Client: Which surface of archaeal ribosomal protein eL31 does this nanobody cover?
Target: MSQHSPRVHVIPLGDAWKASRLRRTDAAVRLVKEYAMRHGKASVVKISPKVNEILWANSRQSPPRRIRVVLEKEDEDTVVVRLENEASAEEKE
Starting nanobody: QVQLQESGGGLVQAGESLRLSCAASGGLSSDGSEGWFRQAPGKEREFVASIGIRNGYTYAMDFVKGRFTISRDNSKNTLYLQMNSLKPEDTAVYYCAAVQPTYTPEFVIYRWYWGQGTQVTVSS

Computed backbone of the complex, before any changes:
Amino acid sequence: MSQHSPRVHVIPLGDAWKASRLRRTDAAVRLVKEYAMRHGKASVVKISPKVNEILWANSRQSPPRRIRVVLEKEDEDTVVVRLENEASAEEKE
Amino acid sequence: QVQLQESGGGLVQAGESLRLSCAASGGLSSDGSEGWFRQAPGKEREFVASIGIRNGYTYAMDFVKGRFTISRDNSKNTLYLQMNSLKPEDTAVYYCAAVQPTYTPEFVIYRWYWGQGTQVTVSS
């Protein structure tokens, strides 16, 4: 993995909108963790709070139709899901 | 530690039904979910259906909608997949899976647990 340009994944969440209004955001979260498990080849998926904030930002049952994340392998069986700009945001605190 | 054991697989004819069971030992958090995956020979493992443990909400892929029903008996800590109108294309090893969250200040951590799989073979 290049240290200059972390790979951004765009996770399609459109299938979450097939769920009922009250369940759409839960379905979106499922799509994110399944995507990360499959593409990160890991049985442990760590999701940053910032990713969850985006998924739940519109608590009116309107999750985004896609989300831009970075997948970082922490070890052979663990992947971390962060927003593409999350590391620079954490540094400013 | 969570352990999952599938049962109920076997050989059936096209159009018949089969019910898979998955017994969980160890504690499952009600904040987690359970589901079924399958893997046909030469293919990647694919998601079939899932259910939330506390809320009972289900989701199933389009290729099984109307034919497969996922359910859970919380008192027995057992997950089911009722498979109706089986087709030869449904031939696969079916895996039970559980996803368990841990909440920390830094992350929500999801851990996947898998059963060993049960073979379903549908002959034409």

Consultant: A helical face and the edge of a neighbouring strand. Binder CDR3 pairs with target strand residues V45 and I47, while CDR2 and the framework lie near R23, R30 and M37. Numbering is sequential along each chain, not an antibody scheme. All structures and binding effects here are computed, not measured.

Client: Every swap is in the binder, judged against the baseline, the best design so far. Y59 in CDR2 rests on target R30. Is Y59E worth it?

Consultant: Probably, yes: a gain is predicted. Glutamate still touches R30, adds a salt bridge to it and reaches target A27, while binder F37 picks up target E34. Pairing opposite charges likely helps. E59 joins the baseline.

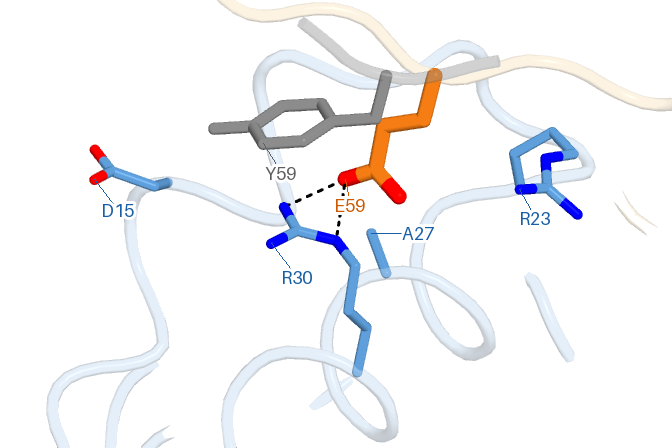
Y59E near target R23, A27 and R30, with the old side chain gray, the new orange and target residues blue. The close-ups each come from a single predicted structure, whose polar contacts are dashed; the text counts only contacts that most of the models share.

Client: F107 in CDR3 lies against target K46, I47, S48, V80 and R82. Give me a call on F107N: keep, cut or indifferent?

Consultant: Cut; predicted binding worsens sharply, and no reliable binding arrangement emerges. A small amide probably cannot replace the ring's broad contact.

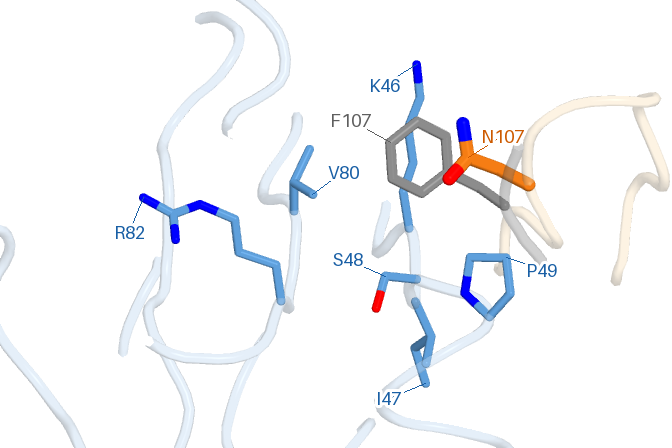
F107N with target K46, I47, S48 and V80.

Client: R111 in CDR3 leans on target V44. Is R111Q a gain, a loss or neutral?

Consultant: Neutral, as modelled. Glutamine trades that contact for a hydrogen bond to target S43, so the positive charge seems dispensable. R111 stays.

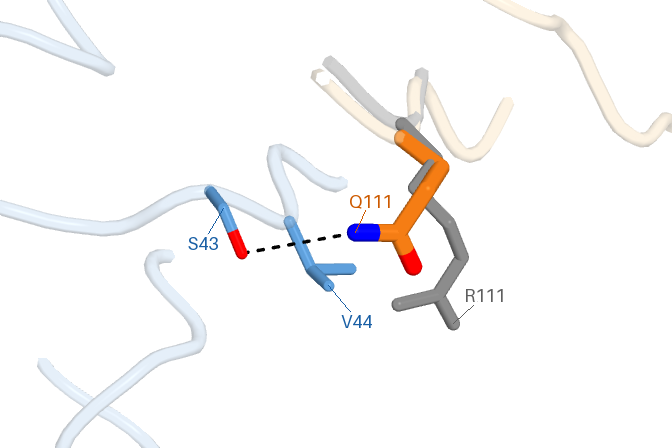
R111Q beside target S43 and V44.

Client: Back to F107, on the target's K46–V80 patch. Does F107R compromise binding?

Consultant: Yes, severely in the prediction, which cannot place the binder with confidence. Arginine likely suffers from losing the ring and bringing positive charge near target K46 and R82.

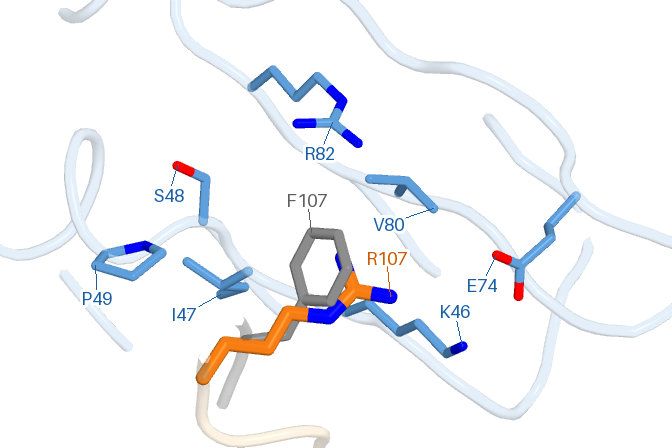
F107R, laid onto the baseline pose, near target K46, V80 and R82.

Client: Y110 in CDR3 touches target K33 and I47, and its backbone hydrogen-bonds to V45. Is Y110S worthwhile?

Consultant: Probably not; binding is predicted to fall steeply. Serine keeps the backbone bond and the K33 contact, even hydrogen-bonding to K33, but loses I47. Covering that nonpolar side chain seems to matter more.

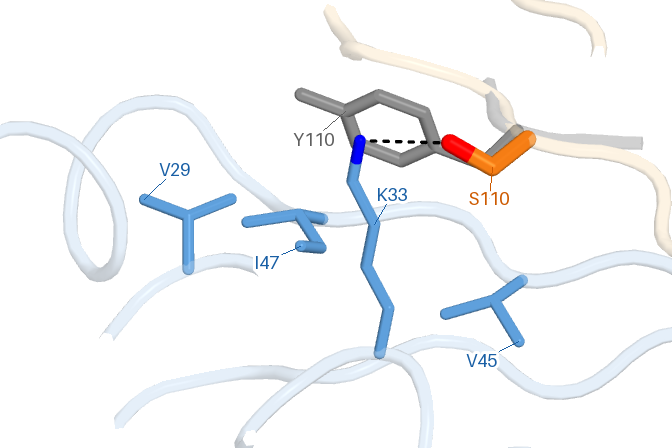
Y110S among target K33, V45 and I47.

Client: F107's contacts include target K46 and R82. Your call on F107E?

Consultant: Cut; computed binding is far worse, with no dependable pose. Even a complementary charge apparently cannot stand in for a large nonpolar surface.

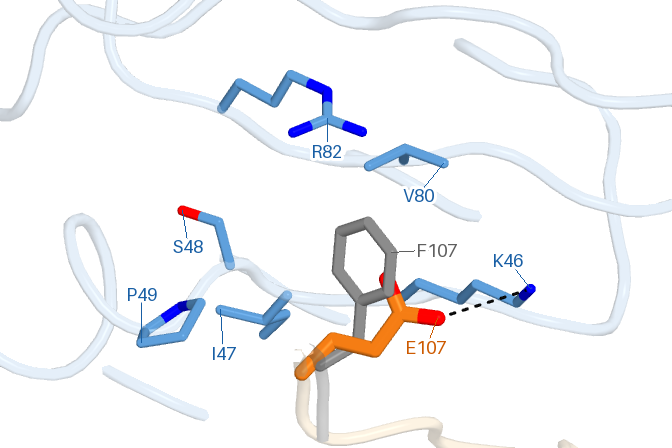
F107E near target K46, V80 and R82.

Client: W112 in CDR3 meets target K33, E34, M37 and S43, with a backbone bond to S43. How would you label W112Y?

Consultant: A large predicted gain. Tyrosine keeps everything except E34. The smaller ring may fit more comfortably, though the contacts alone don't explain it. Y112 enters the baseline.

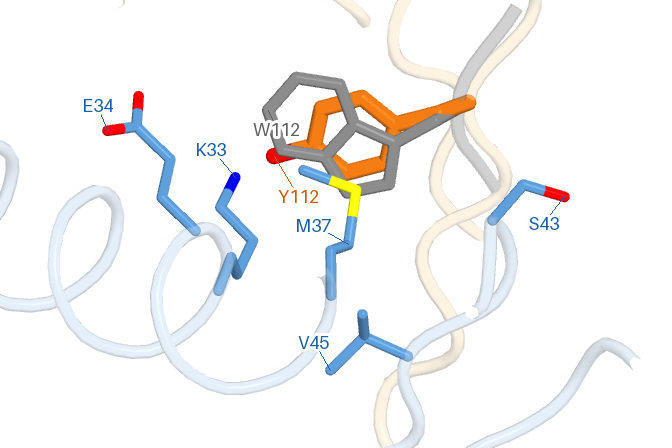
W112Y with target K33, E34, M37 and S43.

Client: Now Y57R, E59Y, V108I and R111T together. Y57 touches target R23, E59 pairs with R30, V108 bonds to I47 through its backbone, and R111 touches V44. Does binding suffer?

Consultant: Yes, heavily, by prediction. R57 sits near the like-charged target R23. Y59 gives up R30 for A19, R23 and A27, I108 adds target N52, and T111 only grazes S43 and V44. The lost salt bridge is a suspect, but no swap is isolated.

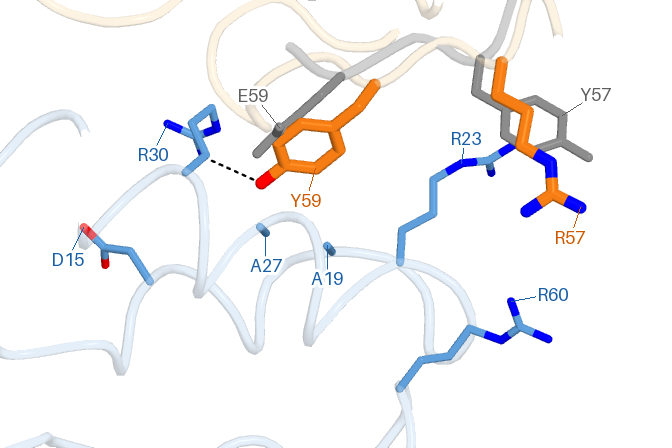
E59Y and Y57R near target A19, R23, A27 and R30.

Client: What about G52K, Y57R, F107W and V108I? G52 in CDR2 has no steady partner, Y57 touches target R23, F107 covers the K46–V80 patch, and V108 bonds to I47. Worth it?

Consultant: Probably; binding is expected to improve. Binder K52 forms a salt bridge with target D26. W107 exchanges R82 for A89 and K92, and I108 reaches target N52. R57 touches R23 despite the like charges of R23 and R60. The added contacts plausibly help, though this step cannot divide the credit. All four carry forward.

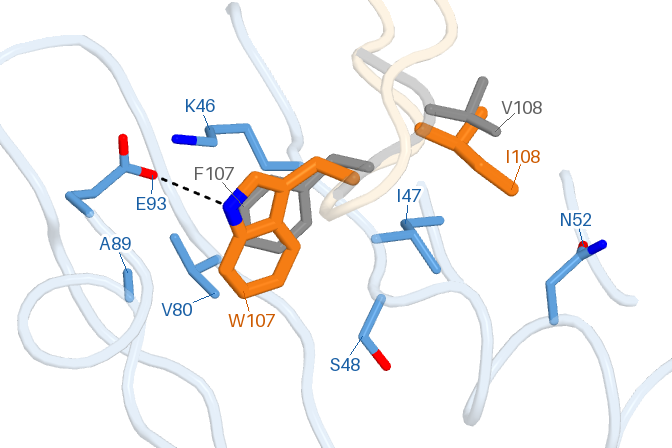
F107W and V108I with target K46, I47, N52, V80 and A89.

Client: E106 in CDR3 just brushes target S48, P49 and K92. Keep or cut E106I?

Consultant: Cut; modelled binding worsens. Isoleucine brushes only S48 and P49. This fringe position may prefer a polar side chain, but such faint contacts explain little.

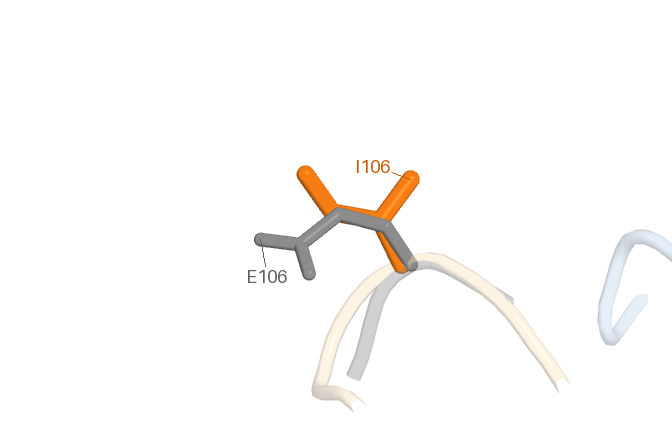
E106I, with no target residue close enough to draw.

Client: R111 still rests on target V44. Which label for R111K?

Consultant: Neutral in the prediction. Lysine retains V44, hydrogen-bonds to target S43 and forms a salt bridge with D77. Those polar links may barely repay the cost of displacing water. The baseline stands.

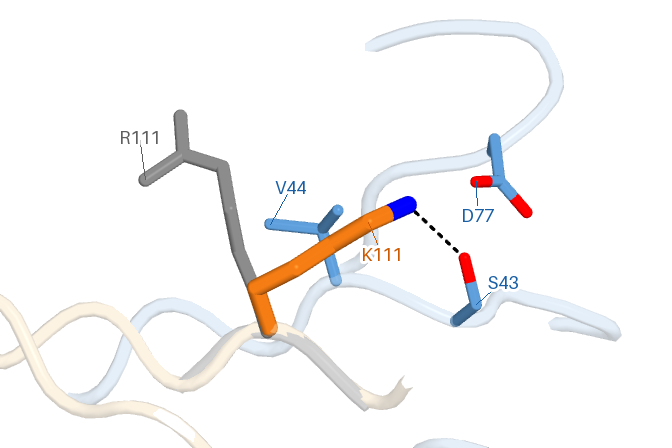
R111K with target S43, V44 and D77.

Client: I108 touches target N52 and bonds to the I47 backbone. Does I108K compromise binding?

Consultant: Yes, a large loss is predicted. The backbone bond survives, but the N52 contact goes. Flexible, charged lysine probably fills this space poorly.

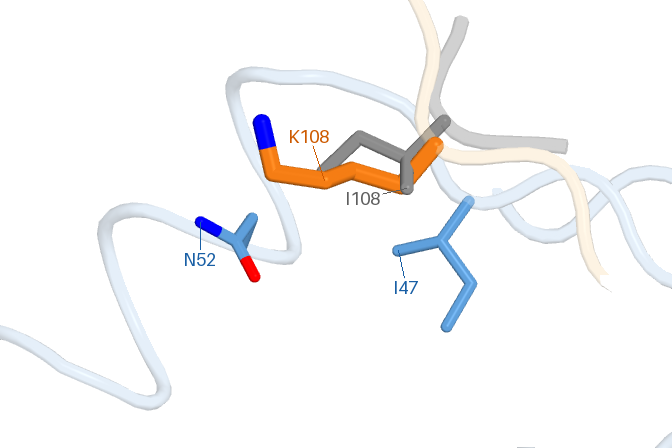
I108K beside target I47 and N52.

Client: With the same target neighbours, I47 and N52, is I108V worth making?

Consultant: Probably not; expected binding drops sharply. Valine, one carbon shorter, also keeps the backbone bond and misses N52. This isolates I108 as important in the baseline, likely through its reach.

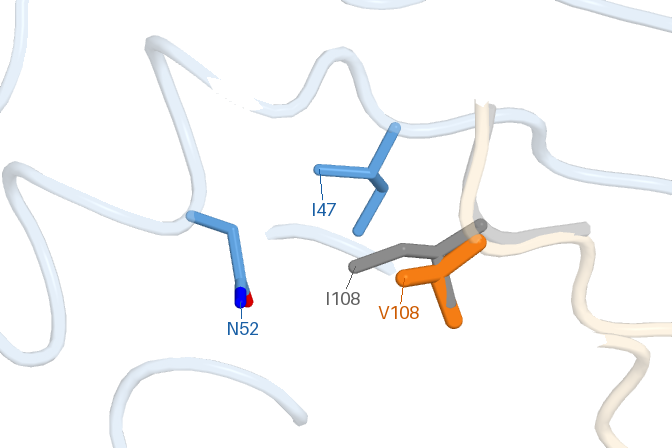
I108V beside target I47 and N52.

Client: Give me a call on R57Y, W107F, I108V and Y112Q. On the target, R57 touches R23, W107 spans K46 to K92, I108 meets N52, and Y112 touches K33, M37 and S43.

Consultant: Cut; the prediction is far worse. Y57 retains R23, F107 trades A89 and K92 for R82, and V108 loses N52. Q112 holds only M37 and the S43 backbone bond. I108V alone could account for a large drop, so the others' shares are unclear.

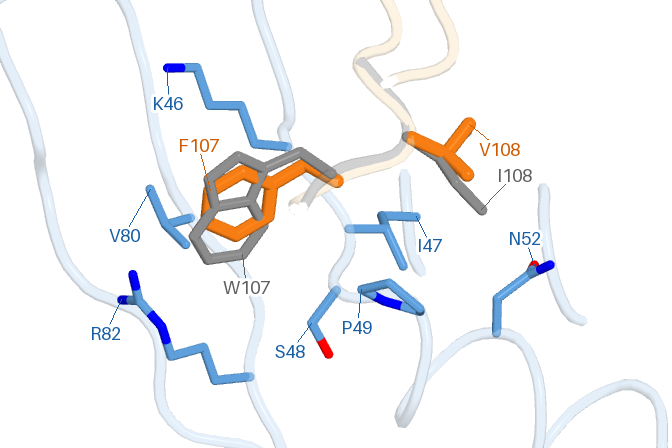
W107F and I108V with target K46, I47, N52, V80 and R82.

Client: Label R57D, E59Y, P105S and W107F. R57 touches target R23, E59 pairs with R30, P105 in CDR3 skims P49, and W107 reaches A89 and K92.

Consultant: A predicted loss. D57 gains a salt bridge to target R23, but Y59 abandons R30, F107 loses A89 and K92, and binder K52 sits near the like-charged target R60. S105 still skims P49. The new bridge apparently cannot offset the rest.

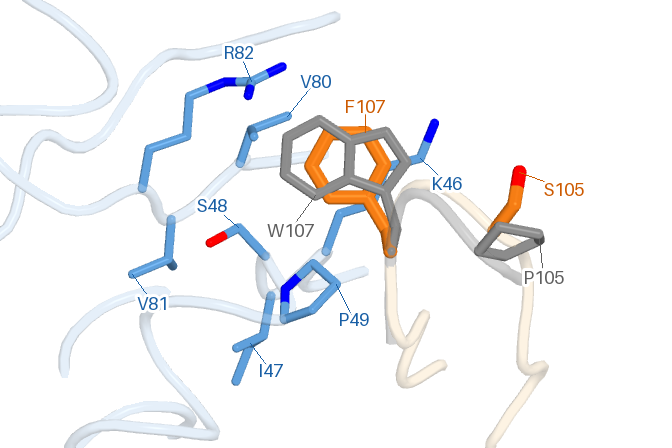
W107F and P105S near target K46, P49, V80 and R82.

Client: Do R57Q, T58L, I108L and Y110H compromise binding? R57 touches target R23, T58 has a backbone hydrogen bond with it, I108 meets N52, and Y110 covers K33 and I47.

Consultant: Yes, as computed. Q57 retains R23, L58 loses the hydrogen bond, and L108 touches both target I47 and N52. H110 loses I47, as serine did. Binder E44 gains target R38, while binder K52 loses its bridge to D26. Any of those losses could contribute.

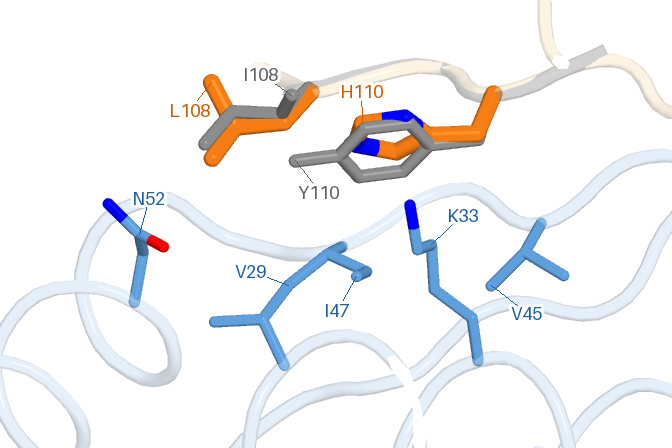
Y110H and I108L with target K33, V45, I47 and N52.

Client: E106 lightly touches target S48, P49 and K92. Is E106Q worth it?

Consultant: Not for binding; no real change is expected. Glutamine keeps all three faint contacts, suggesting polarity or shape counts here more than charge. E106 remains.

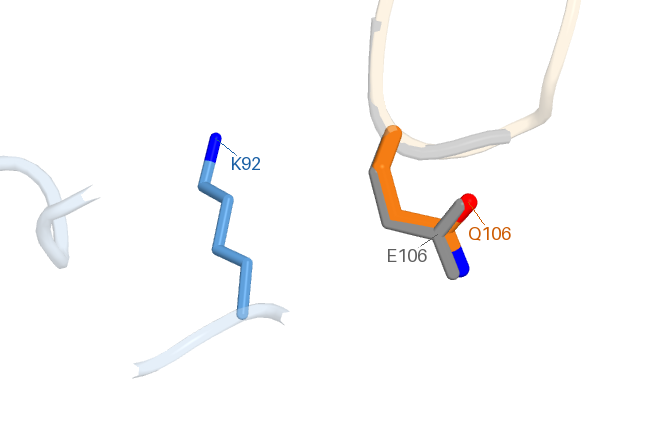
E106Q near target K92.

Client: Y112 sits against target K33, M37 and S43. Your call on Y112M?

Consultant: Cut; predicted binding falls steeply, and the binder's position becomes uncertain. A flexible chain probably cannot substitute for the flat ring.

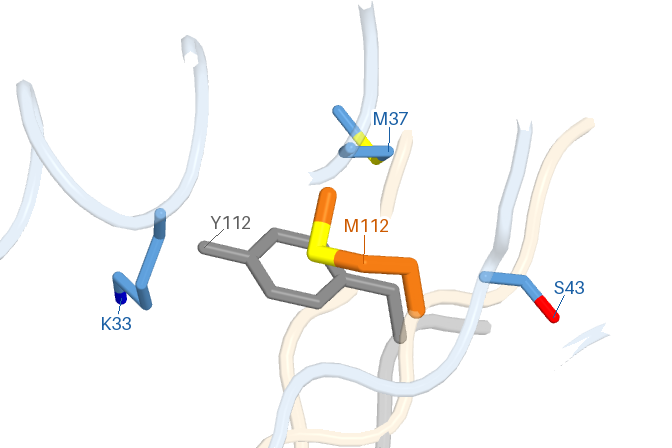
Y112M with target K33, M37 and S43.

Client: Which design comes out best?

Consultant: The one carrying G52K, Y57R, Y59E, F107W, V108I and W112Y. It is predicted to bind far better than the start, with a confidently modelled interface.
Final nanobody: QVQLQESGGGLVQAGESLRLSCAASGGLSSDGSEGWFRQAPGKEREFVASIKIRNGRTEAMDFVKGRFTISRDNSKNTLYLQMNSLKPEDTAVYYCAAVQPTYTPEWIIYRYYWGQGTQVTVSS

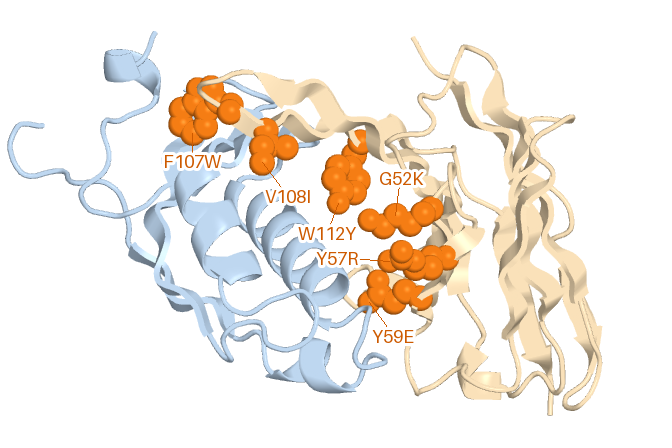
The final complex, target pale blue and binder pale orange, with changed side chains as orange spheres.

Client: So what does this target want from a binder?

Consultant: The predictions favor a CDR3 whose backbone pairs with target S43, V45 and I47, supported by well-fitting side chains. That means a large aromatic at binder 107 over target K46 and V80, isoleucine at 108 reaching N52, tyrosine at 110 covering I47, and tyrosine rather than tryptophan at 112 against K33 and M37.

In CDR2 they favor glutamate at 59 facing target R30. Binder K52 opposite target D26 is plausible, but like R57 and W107, its individual benefit is unresolved. Position 111 tolerates arginine, lysine or glutamine, and 106 accepts glutamate or glutamine.

They argue against asparagine or charged residues at 107, valine or lysine at 108, serine at 110, methionine at 112 and isoleucine at 106. An added hydrogen bond or salt bridge does not by itself ensure better predicted binding, especially when nonpolar contact is lost.